# Reshaping a nanobody's interface with a HicB-like antitoxin

The target was a HicB-like antitoxin domain-containing protein from Candidatus Berkelbacteria, and the sequence used may represent one domain of it.

Target sequence: MRNSYKKGNITVFVYPENSKFIGVCLELDIVEEGNNLEQVKNILSDAVKTHVEIVIKNKLSKNLLNRPAPKEYWDRFFSYLATIKQMKKNVMQQEVQPTLVSTIPFGSLTPC

Starting nanobody (VHH, 125 residues): DVQLVESGGGLVQPGGSLRLSCAASGRTFSTLNFGWFRQAPGKEREFVVAINVRGLTIDAVSLEGRFTISRDNAKNTVYLQINSLRPEDTAVYYCASRDALRSGGLRPDSTYDYWGQGTLVTVSS

Computed backbone of the complex, before any changes:
């Protein structure tokens, strides 16, 4: 589904890497990092809001709302989803590294 | 085009403090993210700190929070406050900017499109 000025979704995915956290917005090619989950979540959320607001308010190209992140981030995202699905099948109780996945509709990103 | 002019460099004693300024012109300041980088003699340029259009910051963990970036939208100026200066901080410091819409976000390894000429900071023992 392609994002437009009035309708769309973005996927934010935050995961640990080494001693830091990486946050990705898959549909907008926004990649942020931080020292902890809450920090990177805040930085990423702010960057996504800013991007969408600028594009919509200035009527910039809709391609800026449909700018996929590099393949490596999509692969990691789908690998995480597969891991969660496998854990549910096997009733595993192993702790999973802190990861945040959200789908955010455009209405919650723009003030007006 | 964005023009960036750094100032405030100079000779300081170890343990001292210094504030660098970066005057920006040529494009709307409020649509730009900014970063500070430094290059010591014989070393590669390295990331110091960055700030986005809303004032959120990231910094290099190895610098132990001694470097603070801020921005003043009314003056179209970005600042770097350097505290507890060490001889290892001797370097040319560069102000850099990137459009808030530029892909890849505000990470230490992100590409910056506009660069100042740099200002030299010397910390003598």
């Amino acid at each position: 589904m392609r994002n437009s000025y009035k309708k769309g979704n973005i996927t934010v995915f935050v995961y640990p890497e080494n001693s830091k956290f990486i946050g990705v917005c898959l549909e907008l090619d926004i990649v942020e990092e931080g020292n902890n989950l809450e920090q990177v979540k805040n930085i990423l959320s702010d960057a996504v809001k800013t991007h969408v607001e600028i594009v919509i308010k200035n009527k910039l190209s809709k391609n800026l709302l449909n700018r996929p992140a590099p393949k490596e981030y999509w692969d990691r995202f789908f690998s995480y989803l597969a891991t969660i699905k496998q854990m549910k099948k096997n009733v595993m109780q192993q702790e999973v590294q802190p990861t945040l996945v959200s789908t955010i509709p455009f209405g919650s990103l723009t003030p007006c | 085009d964005v023009q960036l002019v750094e100032s405030g460099g100079g000779l300081v004693q170890p343990g001292g403090s210094l504030r660098l300024s970066c005057a920006a012109s040529g494009r709307t300041f409020s649509t730009l993210n900014f970063g500070w980088f430094r290059q010591a003699p014989g070393k590669e340029r390295e990331f110091v700190v960055a700030i986005n259009v809303r004032g959120l910051t990231i910094d290099a963990v190895s610098l132990e929070g001694r470097f603070t970036i801020s921005r003043d939208n009314a003056k179209n100026t970005v600042y770097l406050q350097i505290n507890s200066l060490r001889p290892e901080d001797t370097a040319v410091y560069y102000c850099a900017s990137r459009d808030a819409l530029r892909s890849g976000g505000l990470r230490p390894d992100s590409t910056y499109d506009y660069w100042g000429q740099g200002t030299l900071v010397t910390v003598s023992s």

Residues are numbered sequentially along each chain, without an antibody numbering scheme. All structures and outcomes here were computed rather than measured, so every effect on binding is a prediction.

The site had two main parts. Along a target helix, the binder's CDR2 loop met Ile43, Asp46, Thr50 and Glu53, while binder Leu101, from CDR3, nestled against target His51, Ile54 and Val55. Further along, CDR3 followed a target stretch from Asp29 to Glu33, largely a strand that mixed acidic and hydrophobic side chains. Each round tested one or two substitutions against the working design, meaning the best binder so far.

## Round 1: S103K/G104K

The predicted binding call for S103K/G104K was a large loss. In the starting CDR3, Ser103 rested against target Asp29, and Gly104 shared a backbone hydrogen bond with that same residue. With lysines at both positions, the binder could not be placed reliably on the target. Positive charge might seem suited to an acidic strand, but these long neighbors may have crowded the loop or repelled each other. The starting sequence remained the working design.

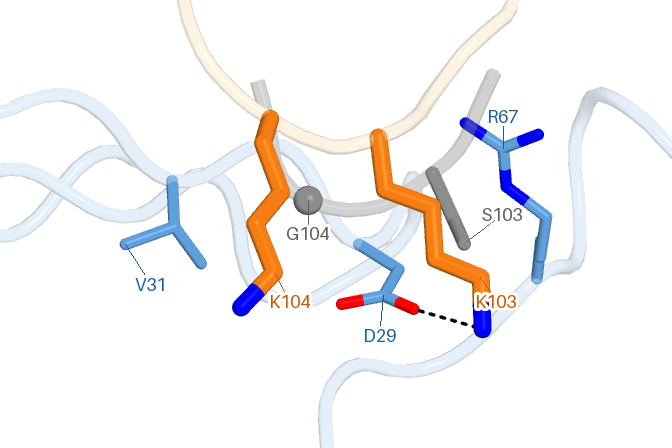
S103K/G104K beside target Asp29, Val31 and Arg67, with old side chains in gray, new ones in orange and target residues in blue. The close-ups each come from a single predicted structure, whose polar contacts are dashed; some don't hold up in repeat predictions, and the text doesn't count them.

## Round 2: N33Y

With N33Y, the models suggested, the binder might well bind more avidly. Asn33, in CDR1, had made no consistent contact, and the tyrosine only grazed target Ala47. More changed elsewhere: binder Leu56 reached target Asn42, and binder Gly104 and Gly105 formed backbone hydrogen bonds with target Val31. The larger ring may have helped the neighboring loops settle against the target. N33Y was carried forward.

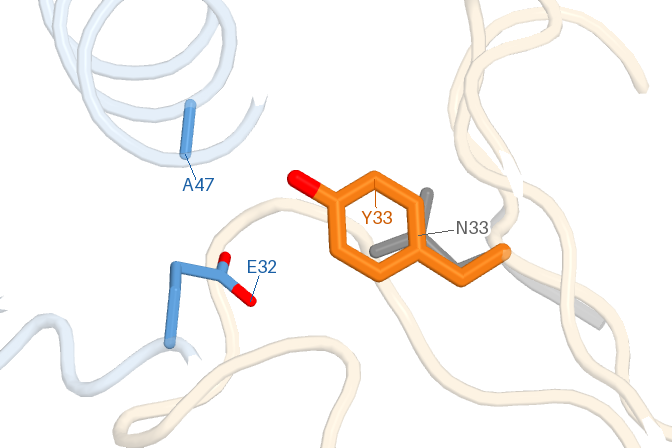
N33Y with target Glu32 and Ala47.

## Round 3: T57M/S103D

The T57M/S103D variant's predicted affinity decreased. In CDR2, Thr57 had hydrogen-bonded through its backbone to target Gln39, whereas methionine merely brushed target Gln39 and Ile43. In CDR3, Asp103 put a negative charge beside target Asp29. Binder Gly104 also lost its bond to target Val31, and binder Arg107 its salt bridge to target Glu33. Charge repulsion was a plausible cause, though neither substitution was tested alone. Both were dropped.

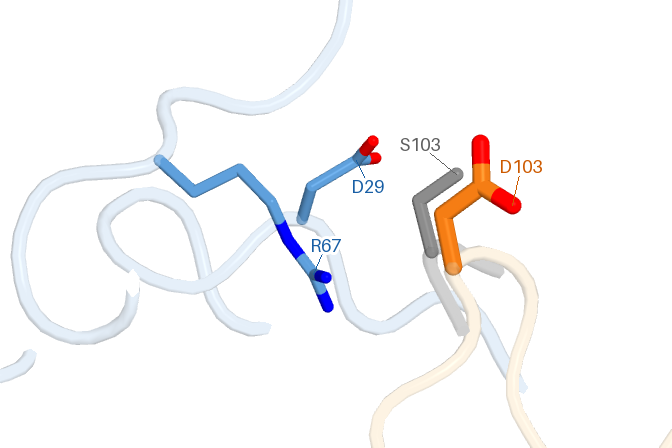
S103D near target Asp29 and Arg67.

## Round 4: G105A/L106F

In the models, G105A/L106F looked like a worse binder than the working design. Within CDR3, Ala105 kept the backbone bond to target Val31, but Phe106 gave up leucine's backbone bond to target Glu32 and only skimmed that residue and target Ile43. Binder Gly104 lost its bonds to the strand, and binder Leu56 left target Asn42. The added bulk may have pried the loop away from the strand. The pair was set aside.

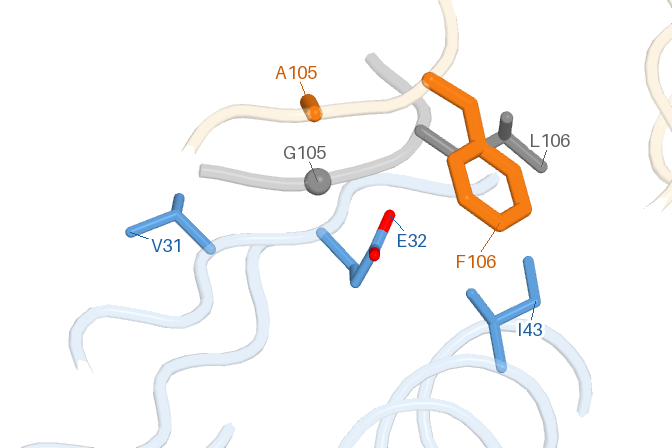
G105A/L106F with target Val31, Glu32 and Ile43.

## Round 5: S103A/G104M

Model output for S103A/G104M indicated improved binding. Binder Ala103 lay against target Arg67, where serine had lain against target Asp29. Binder Met104 kept glycine's backbone pairing with Asp29 and added hydrophobic contact with target Ile30 and Val31.

The surrounding interface shifted too. Binder Arg98 gained a salt bridge to target Glu32, binder Ile58 met target Gln39, and binder Gly105 moved its backbone bond from target Val31 to Asp29. Binder Leu106 and Arg107 lost their contacts with target Glu32. Covering the strand's hydrophobic side chains probably helped, although the gain belonged to the pair. Both substitutions entered the working design.

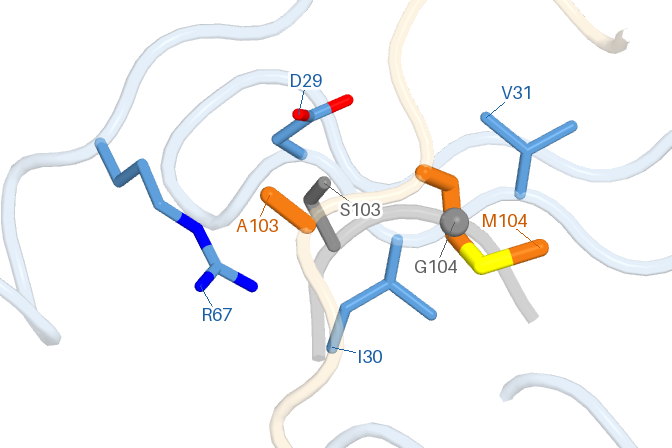
S103A/G104M with target Asp29, Ile30, Val31 and Arg67.

## Round 6: L106F

For L106F alone, the computed binding call was a large loss. Binder Leu106 had by now settled against target Pro70 and Glu72. Phenylalanine left that surface for glancing contact with target Glu32 and Ile43, and binder Met104 lost a backbone bond to target Asp29. Together with round 4, this suggested that a rigid ring fitted here less well than the smaller leucine. Leu106 stayed.

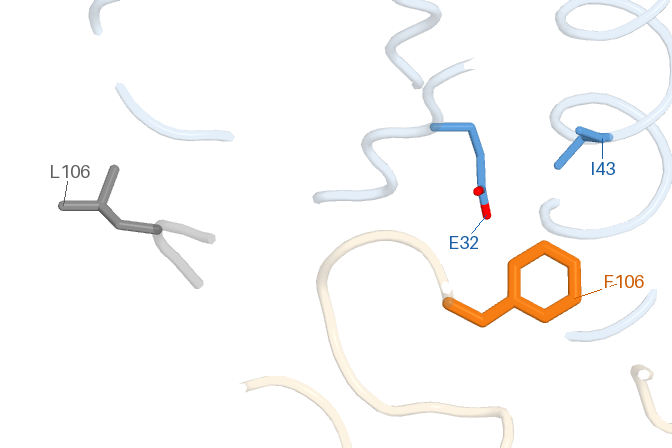
L106F near target Glu32 and Ile43, with the old binder laid onto the new pose.

## Round 7: R98S

With R98S, the binder was predicted to hold the target far less avidly. Arg98, near the start of CDR3, had formed a salt bridge with target Glu32, and the serine variant yielded no dependable binding arrangement. Serine has neither arginine's reach nor its charge, so losing that pairing was a likely cause. The working design kept Arg98.

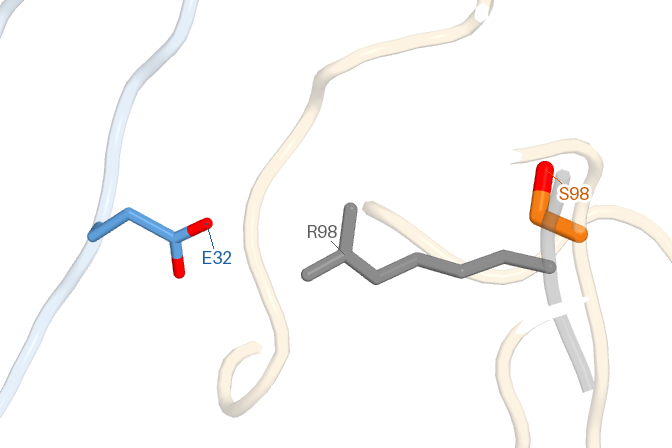
R98S with target Glu32.

## Round 8: T31N

The T31N variant's computed affinity was roughly maintained. At this CDR1 position, threonine and asparagine both leaned on target Ile54. These small polar residues appeared to serve that contact about equally well. With no clear advantage, the substitution was not adopted in this round.

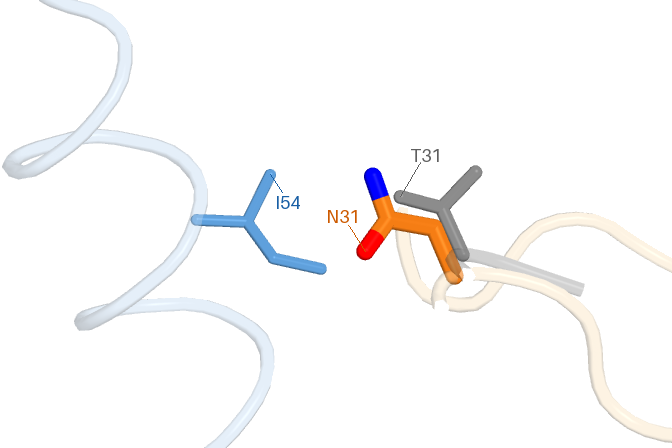
T31N beside target Ile54.

## Round 9: R54I

In the predictions, R54I looked like a far worse binder than the working design. Arg54, in CDR2, had stretched along the target helix, forming salt bridges with Asp46 and Glu53 and hydrogen bonds with Thr50 and the Asp46 backbone. It also lay against target Lys49, despite their like charges. Isoleucine can supply none of those polar side-chain interactions, which may explain why no trustworthy pose emerged. Arg54 was retained.

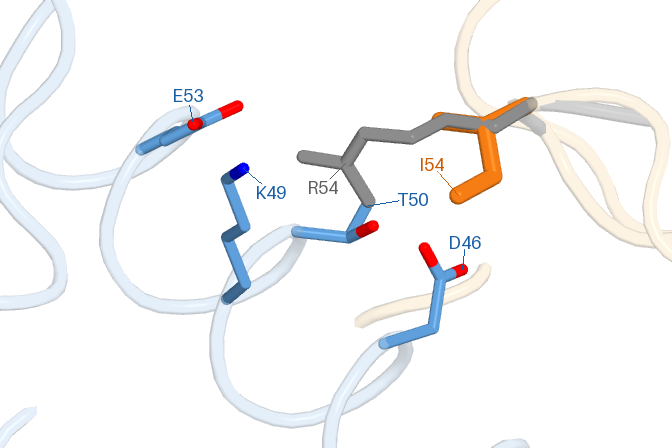
R54I laid onto the earlier design's pose, with target Asp46, Lys49, Thr50 and Glu53.

## Round 10: M104V

Model output for M104V showed severely impaired binding. Binder Val104 still touched target Val31, but methionine's contact with target Ile30 and its backbone bonds to target Asp29 were gone. Binder Pro108 gained contact with target Val31, while binder Arg54 stopped resting against target Asp46. Hydrophobicity alone seemed insufficient: valine is shorter and branches next to the backbone, which may have disturbed the pairing with the strand. Met104 stayed.

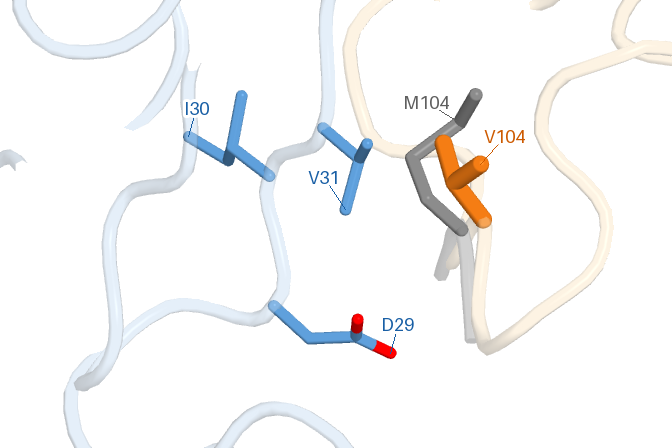
M104V with target Asp29, Ile30 and Val31.

## Round 11: T31N/N52R

The modeled binding call for T31N/N52R was a gain. Binder Asn31 preserved the contact with target Ile54. In CDR2, Arg52 exchanged asparagine's hydrogen bond to target Asp46 for a salt bridge to target Glu32, joining binder Arg98 there. Binder Leu101 regained contact with target Val55, while binder Ile58 left target Gln39.

Because T31N alone had changed little in this same working design, N52R and its new charge pairing probably accounted for the gain. Both substitutions were carried forward.

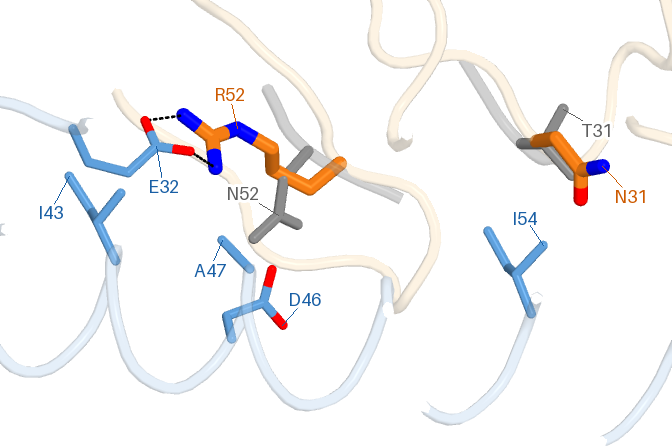
T31N/N52R with target Glu32, Ile43, Asp46, Ala47 and Ile54.

## Round 12: Y33R/G105Y

With Y33R/G105Y, the binder was expected to bind far less avidly. Binder Tyr33 had been resting on target Thr50, and binder Gly105 had offered a backbone bond to target Asp29. The variant had no reliable pose from which to read a cause. Tyrosine may have been too large for glycine's place, or another arginine unwelcome alongside binder Arg52 and Arg98. Neither substitution was kept.

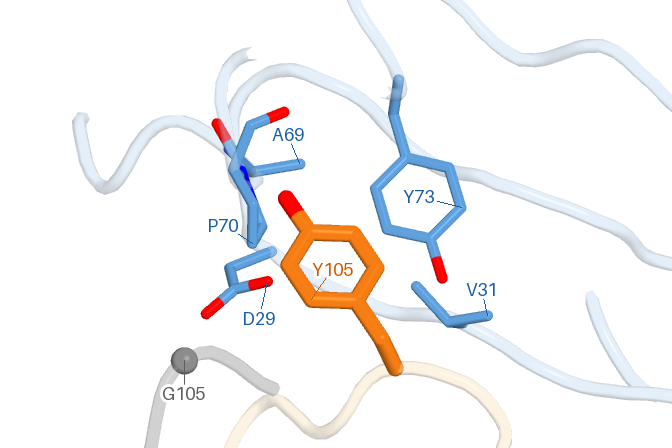
G105Y laid onto the earlier design's pose, with target Asp29, Val31, Ala69, Pro70 and Tyr73.

## Round 13: R98Y

The R98Y variant's predicted affinity fell sharply. Binder Tyr98 lay against target Thr50 instead of pairing with target Glu32, and the nanobody adopted a different pose. Both a small and a large neutral replacement had now fared badly, suggesting that this arginine's charge helped orient the binder, even with Arg52 present in CDR2. The working design was unchanged.

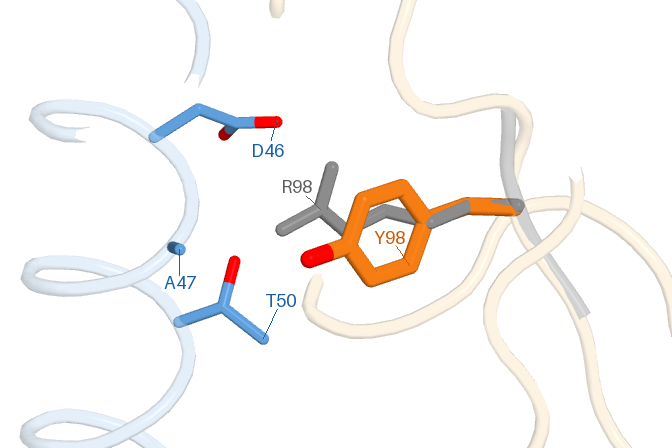
R98Y near target Asp46, Ala47 and Thr50, with the old binder laid onto the new pose.

## Round 14: I58W

As modeled, I58W looked like a better binder than the working design. In CDR2, tryptophan sat against target Ile43, just as isoleucine had, and its broad ring may have covered that hydrophobic side chain more fully. Binder Arg107 also gained a salt bridge to target Glu17, so part of the benefit may have been indirect. I58W was carried forward.

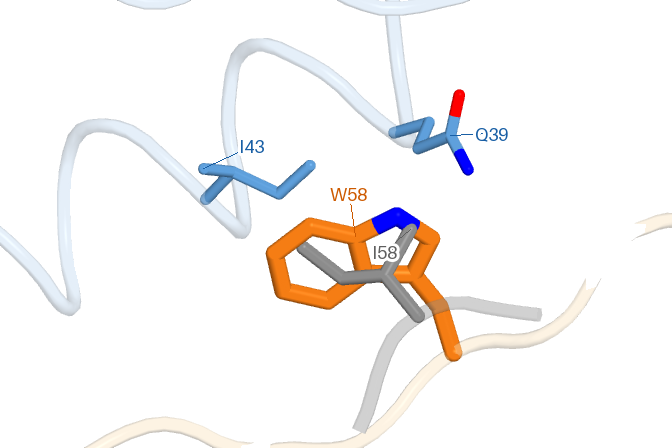
I58W with target Gln39 and Ile43.

## Round 15: Y33F/R54G

Model output for Y33F/R54G pointed to greatly impaired binding. Binder Phe33 preserved tyrosine's contact with target Thr50. Binder Gly54 made no lasting contact, giving up arginine's interactions with target Asp46, Lys49, Thr50 and Glu53. That loss was the likelier cause, in keeping with round 9, although a cost from removing the tyrosine hydroxyl could not be excluded. Both substitutions were discarded.

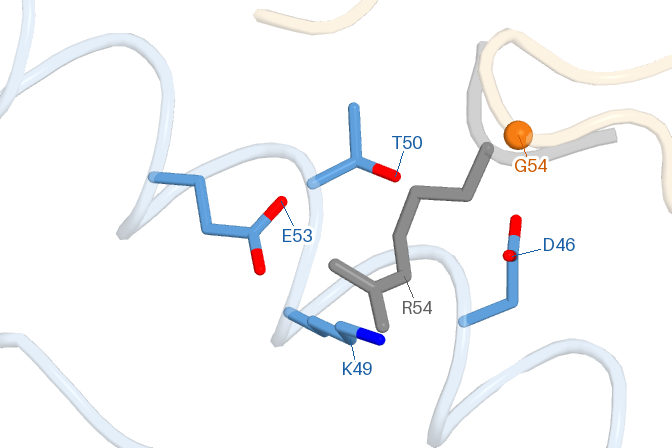
R54G with target Asp46, Lys49, Thr50 and Glu53.

## Round 16: R54H/M104F

The predicted binding call for R54H/M104F was essentially no change. Binder His54 replaced arginine's wider network with a hydrogen bond to target Glu53. Binder Phe104 kept the backbone bonds to target Asp29 and lay against target Asp29, Val31 and Tyr73, leaving Ile30. Elsewhere, binder Tyr33 lost contact with target Thr50, and binder Arg107 lost its salt bridge to target Glu17. Each substitution may have been tolerated, or a gain from one may have offset a loss from the other. The working design stayed as it was.

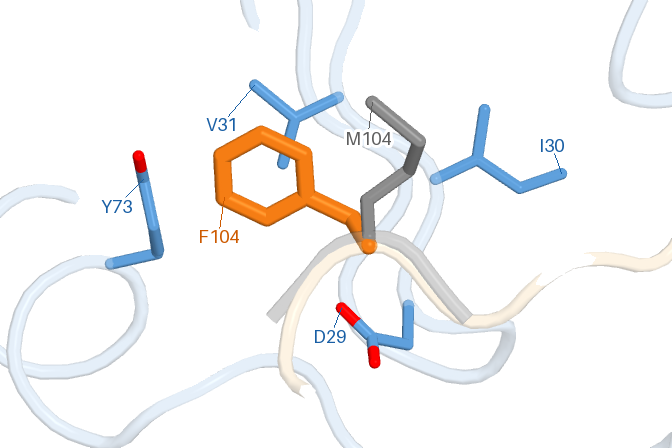
M104F with target Asp29, Ile30, Val31 and Tyr73.

## The resulting design

The best design came from round 14 and carried T31N/N33Y/N52R/I58W/S103A/G104M. It was predicted to bind far better than the starting nanobody, and its interface was modeled with confidence.

Final sequence: DVQLVESGGGLVQPGGSLRLSCAASGRTFSNLYFGWFRQAPGKEREFVVAIRVRGLTWDAVSLEGRFTISRDNAKNTVYLQINSLRPEDTAVYYCASRDALRAMGLRPDSTYDYWGQGTLVTVSS

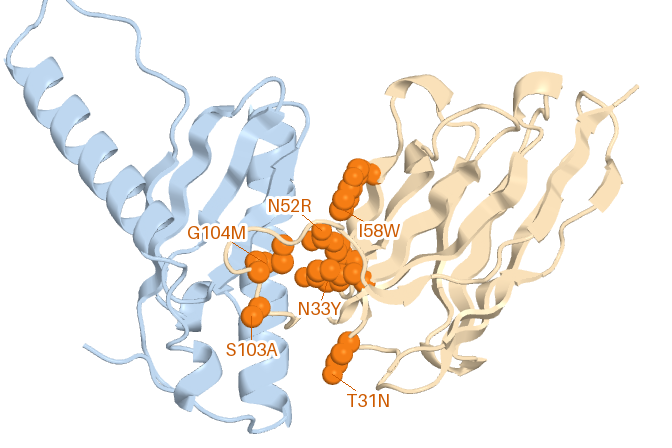
The whole final complex, with the target in pale blue, the binder in pale orange and side chains that differ from the start as orange spheres.

## What this target wants from a binder

The predictions favored long, positively charged side chains aimed at particular acids: binder Arg52 and Arg98 at target Glu32, binder Arg54 at target Asp46 and Glu53, and binder Arg107 at target Glu17. Serine or tyrosine at binder position 98 was strongly disfavored. Position 54 seemed to need a polar group that reached the helix, since variants with isoleucine or glycine fared badly, while histidine held level alongside M104F.

Along the target strand, the models favored a CDR3 backbone bonded to Asp29, with a sizable hydrophobic side chain over Val31. Methionine at binder position 104 provided this, as did phenylalanine in its paired test, whereas valine lost the backbone bonds. The preferred neighbors were small Ala103 and Gly105, followed by Leu106 against target Pro70. Phenylalanine at 106 was disfavored, as were paired substitutions that put charge at 103 or 104 or enlarged 105.

Along the target helix, the favored design spread nonpolar contact widely, with binder Leu56 and Trp58 on target Ile43, binder Tyr33 and Val53 on target Thr50, and binder Leu101 against target His51, Ile54 and Val55. Of these positions, only 33 and 58 were varied, and at both the predictions favored introducing an aromatic ring.